Biochemist: The target is citrate lyase subunit gamma from Synergistales.

Target sequence: MIVHSAQAGSDGKSDCFVTVKPAETMEWKYQGRNSQLFATRTDSLIRETLDRYGSPKVCLIVEDFGALPFVIRARVEVALERALKERA

Starting minibinder: SGPVYTEAEYAKMSEKELTEALKTASDKQIKKIVRVLRRRGDPAMQARVFASFGAETDSEAKKAQVQRVYDEVEAEQ

Computed backbone of the complex, before any changes:
């Protein structure tokens, strides 16, 4: 139930930077230099990933620096794992 | 010209070794690597390997291959 602020990734070449914060609804935003088609596909990937993690009430932002889809997915997964973990 | 690594052998490889292996891997080998990475339960390690592979690989065909096979393994769940 408790959501922590968390992040994953970097602003390096071919990487992305993902931030997650608690929110009242499930929200996400993709920010990238890529074509509208790539942005649509990436938005779907982010939504699918959020749904696999239980559709949590978070604000998740992906800042893309040229990352391939599997990199974006991996960074989103890491950020969500960190944000949703109940570890002491 | 056909490396014969098992999933158990890939599981012993370092992040750097897995990143390099992806650069020349066949579909079958990519599947093994992806399964190993996902089985480890360490999403941070998985992210580092895939990000490093993407940053170090100039071949769009190889990147597309790895992406396709990754998606196939995900669909098995």

Structural biologist: All the structures and changes in binding here are computed, and none is measured.

Biochemist: What does Ala47→Trp do, in the binder's fourth helix?

Structural biologist: It ranks lower than the starting design, which remains our reference. Neither has a reliable placement on the target, so I can't tie the drop to any contact of the bulky ring.

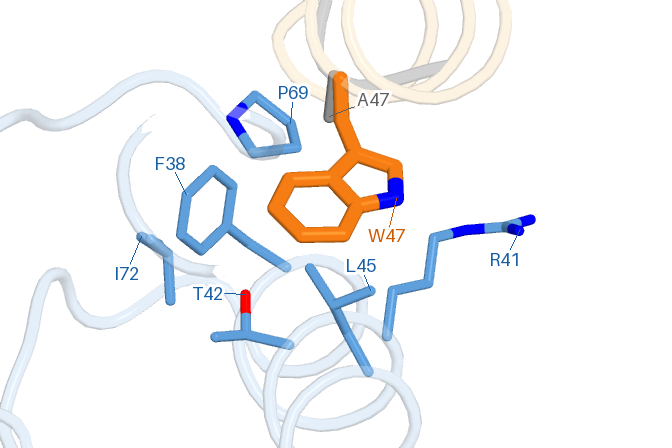
Ala47→Trp with the old binder overlaid on the new pose, showing the old side chain in gray, the new in orange, and target residues including Phe38, Arg41 and Pro69 in blue. Only one of the repeated predictions is pictured each time, with dashes for its possible hydrogen bonds; the text goes by what most predictions agree on, which may be fewer bonds.

Biochemist: And Ala47→Tyr?

Structural biologist: The modelled interaction gets weaker, and the pose stays uncertain. Two large aromatics now fall short of alanine, which might reflect limited room.

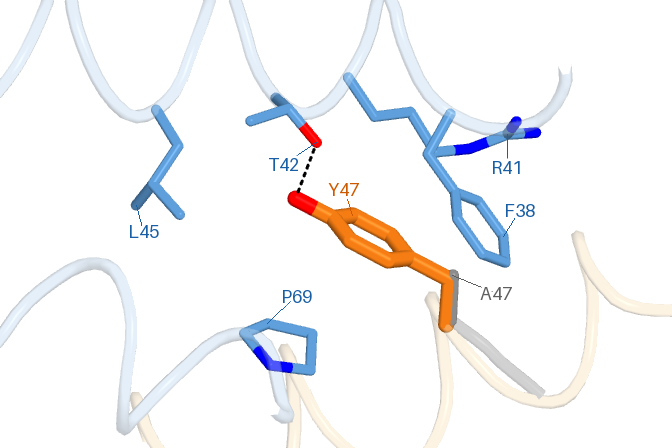
Ala47→Tyr near target Phe38, Arg41 and Pro69, with the old binder overlaid on the new pose.

Biochemist: How about Arg38→Gln, in the third helix?

Structural biologist: The ranking hardly moves. The edit removes a positive charge, but the binder still finds no definite position.

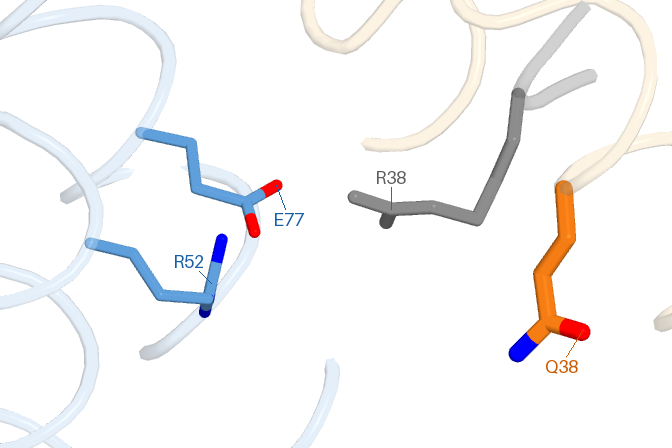
Arg38→Gln with target Arg52 and Glu77.

Biochemist: What happens with Ala47→Asp?

Structural biologist: This variant ranks lower, with no dependable contacts to explain why. Aspartate is fairly small, so bulk can't be the whole story at 47. Alanine's strong preference for helices may matter.

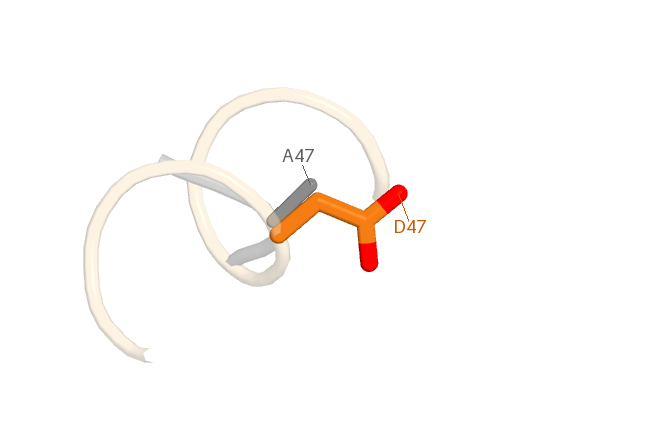
Ala47→Asp with the old binder overlaid on the new pose and no target residue near enough to draw.

Biochemist: And Gln67→Glu, in the fifth helix?

Structural biologist: It ranks about level with the reference. Trading an amide for an acid of similar shape leaves the pose unresolved.

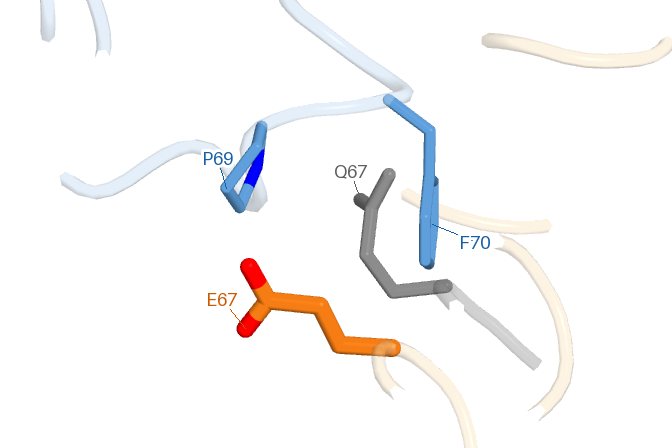
Gln67→Glu with target Pro69 and Phe70.

Biochemist: What about Tyr70→Phe in that helix?

Structural biologist: The modelled interaction is essentially unchanged. With no settled interface, though, that says little about the value of the hydroxyl.

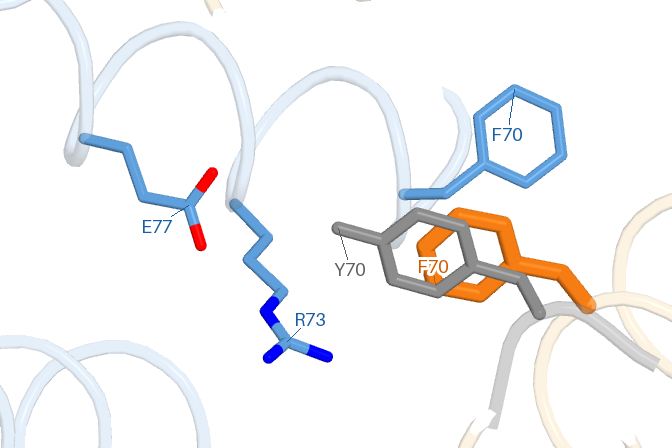
Binder Tyr70→Phe with target Phe70, Arg73 and Glu77.

Biochemist: What does Phe53→Tyr do, in the fourth helix?

Structural biologist: It ranks much the same. The phenylalanine has no trustworthy placement, and the tyrosine makes no consistent contact with the target.

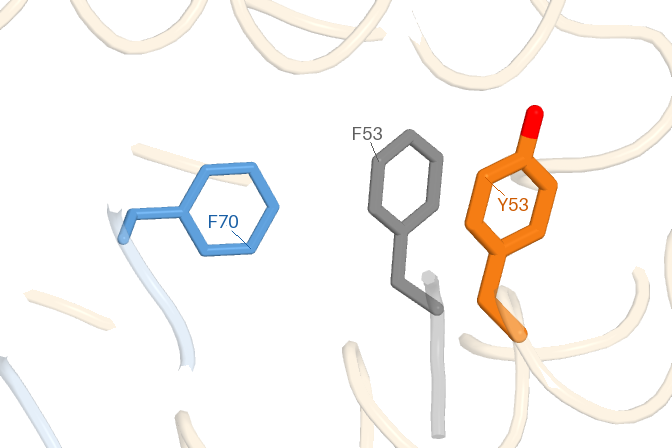
Phe53→Tyr with target Phe70.

Biochemist: And Phe50→His, a turn earlier?

Structural biologist: That ranks lower. Histidine is smaller and more polar, so lost hydrophobic surface is a possible cause, but both poses are too doubtful to tell.

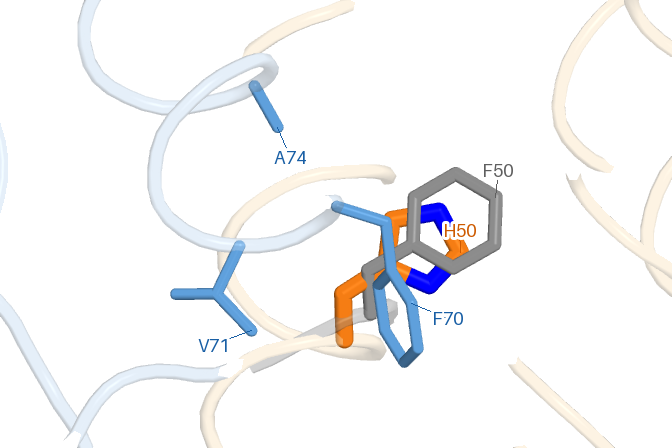
Phe50→His with target Phe70, Val71 and Ala74.

Biochemist: How does Arg38→Lys fare?

Structural biologist: There is no real change in rank, and still no firm pose. Keeping the charge makes as little difference as removing it, so the starting design remains the reference.

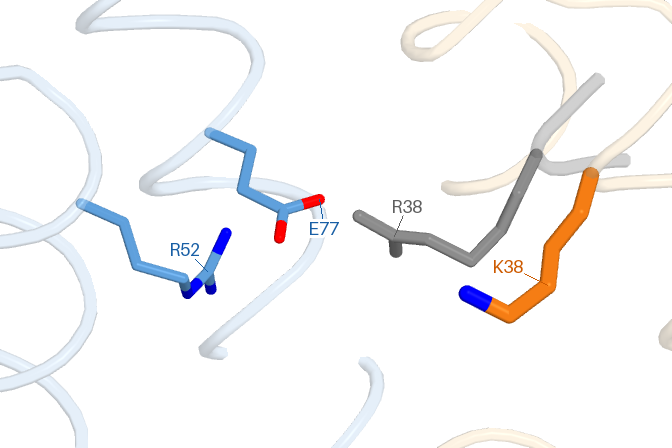
Arg38→Lys with target Arg52 and Glu77.

Biochemist: What about Arg48→Asp, in the fourth helix?

Structural biologist: The modelled interaction gets far stronger, and this becomes the reference. The binder now has a defined pose, with Asp48 forming a salt bridge to Arg75 on a target helix. An arginine in that spot would face another positive charge, so the reversal probably turns repulsion into attraction.

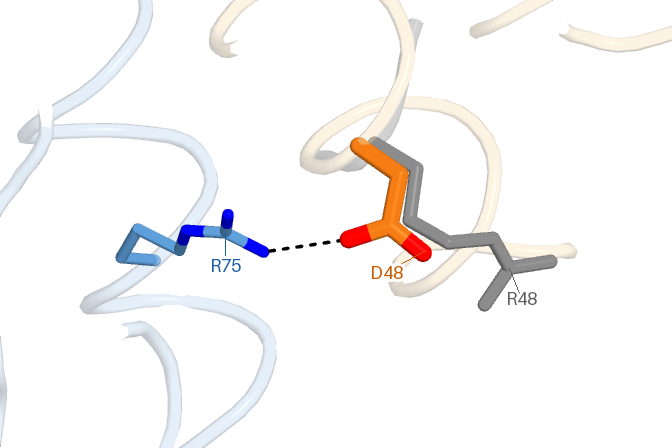
Arg48→Asp with target Arg75.

Biochemist: With Asp48 in place, what does Tyr70→Phe do?

Structural biologist: Now it ranks lower, so tyrosine stays. The binder's Tyr70 lies against target Phe70 and Arg73 and hydrogen-bonds to the arginine. Phenylalanine keeps only the contact with the target's ring. Elsewhere, the binder gains contacts with the target's Lys13–Asp15 loop but loses some with Glu77 and Glu81. The missing hydroxyl plausibly costs something once there is a pose that uses it.

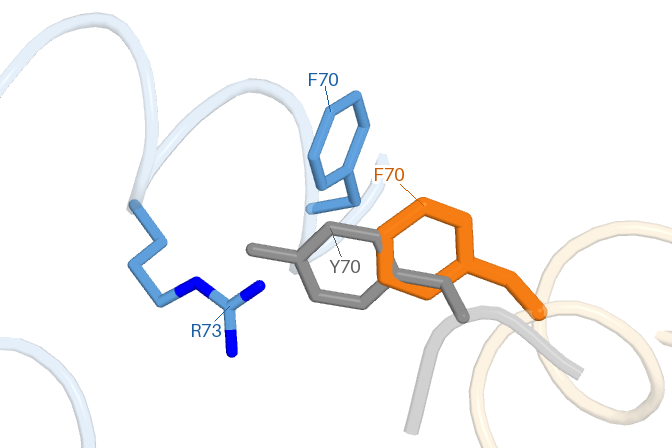
Binder Tyr70→Phe with target Phe70 and Arg73.

Biochemist: And Pro43→Lys, near the start of the fourth helix?

Structural biologist: It ranks higher and is carried forward alongside Asp48. Proline rests on target Val78 and Glu81, whereas lysine touches only Glu81, and a salt bridge appears between binder Glu74 and target Arg52. A positive side chain may suit this acidic patch, although Lys43 forms no salt bridge of its own in this variant.

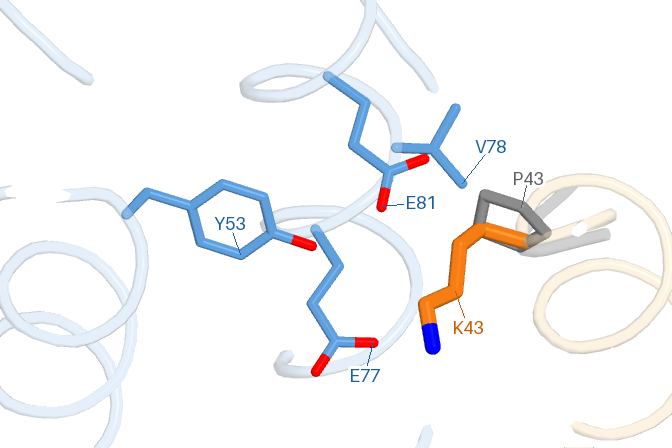
Pro43→Lys with target Tyr53, Glu77, Val78 and Glu81.

Biochemist: What comes of Phe50→Ser?

Structural biologist: The modelled interaction gets much weaker. Both side chains touch target Phe70, but serine offers little surface to an aromatic ring. The binder also loses its salt bridges from Arg38 to target Glu77 and from Glu74 to target Arg52, while its Ala51 gains contacts with target Asp15 and Val71. Together with the histidine result, this suggests that 50 needs a large nonpolar side chain, so Phe50 stays.

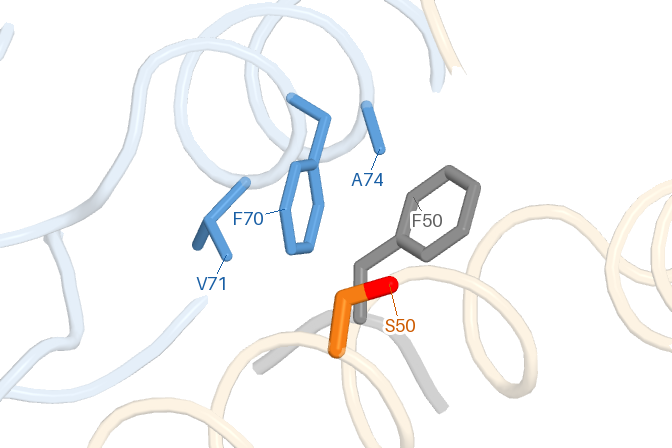
Phe50→Ser with target Phe70, Val71 and Ala74.

Biochemist: How about Gln46→Met, also in the fourth helix?

Structural biologist: This one ranks higher and becomes the reference, keeping Asp48 and Lys43. Glutamine hydrogen-bonds to target Glu77, while methionine only grazes target Ala74, so the gain probably arises nearby. Binder Lys43 now forms salt bridges with target Glu77 and Glu81 and a hydrogen bond with target Tyr53. Binder Arg38 loses its bridge to Glu77, but also its unfavorable closeness to target Arg52. My inference is that removing the glutamine frees Glu77 for the lysine.

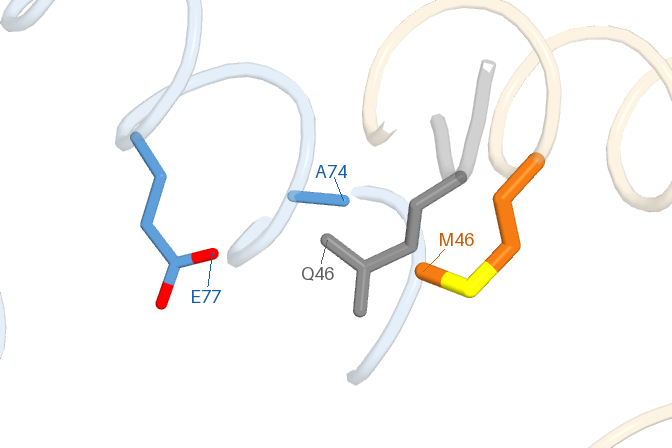
Gln46→Met with target Ala74 and Glu77.

Biochemist: What does Gln67→Tyr do?

Structural biologist: It ranks far lower, and glutamine is kept. Gln67 sits against target Pro69 and Phe70 and hydrogen-bonds to the backbone of Phe70. Tyrosine retains only the proline contact. Although binder Met46 picks up target Phe70, binder Val66 loses it, and binder Ala44 loses its contacts with target Arg75 and Val78. The ring seems unable to replace the amide's bond, and may shift the whole binder.

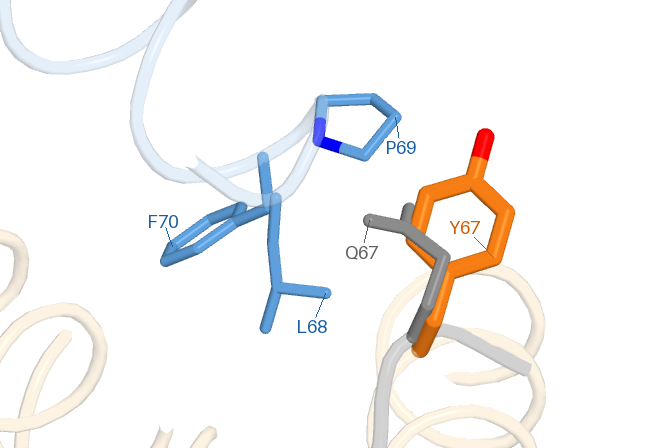
Gln67→Tyr with target Leu68, Pro69 and Phe70.

Biochemist: And Ala55→Ser, at the end of the fourth helix?

Structural biologist: The modelled interaction stays about the same, so the reference stands. Either small residue rests against target Lys13. A salt bridge appears between binder Asp71 and target Arg41 while the one from binder Lys43 to target Glu77 disappears, and these may offset each other.

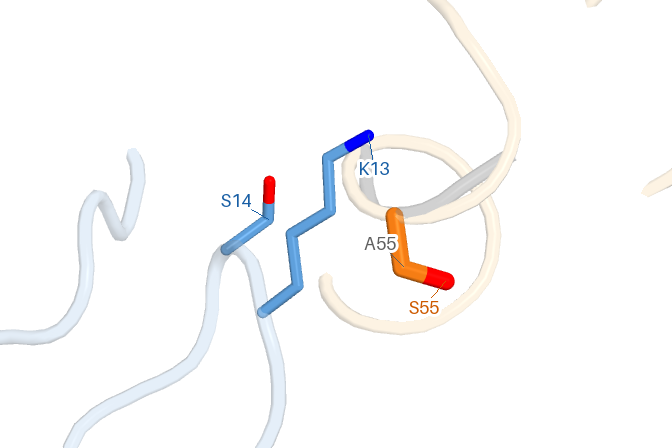
Ala55→Ser with target Lys13 and Ser14.

Biochemist: Which design comes out best overall?

Structural biologist: The one carrying Pro43→Lys/Gln46→Met/Arg48→Asp. It ranks far higher than the start, and its interface is predicted with confidence.

Its sequence is: SGPVYTEAEYAKMSEKELTEALKTASDKQIKKIVRVLRRRGDKAMMADVFASFGAETDSEAKKAQVQRVYDEVEAEQ

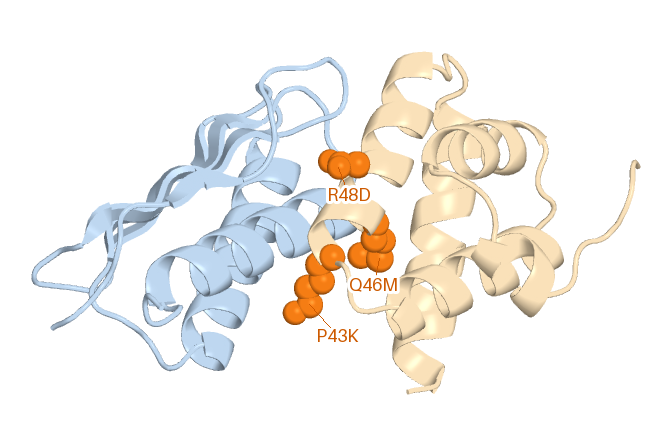
The whole final complex, with the target in pale blue, the binder in pale orange and the side chains that differ from the start as orange spheres.

Biochemist: So what does this target want from a binder?

Structural biologist: The predictions favor matched charges around a patch of aromatic packing, supplied by the binder's fourth and fifth helices. An acid at binder position 48, facing target Arg75, brings the large gain. Lysine at 43 pairs with target Glu77 and Glu81, apparently helped by a nonpolar residue at 46 that doesn't compete for Glu77.

Target Phe70 is the center of the packing, met by binder Phe50, Val66, Gln67 and Tyr70. The predictions favor a large hydrophobic ring at 50, an amide that reaches the target backbone at 67, and tyrosine over phenylalanine at 70, though its hydrogen bond to target Arg73 is absent from the final model.

Small binder residues fill out the interface: Ala44 and Ala47 meet target Arg75, while Ala51, Gly54 and Ala55 line the target's Lys13–Asp15 loop. Binder Asp58 and Glu74 add salt bridges to target Lys13 and Arg73, though neither is tested by an edit.

The predictions argue against arginine at 48, smaller polar residues at 50 and tyrosine at 67. They also disfavor aromatics or aspartate at 47, although that evidence comes only from designs without a settled pose.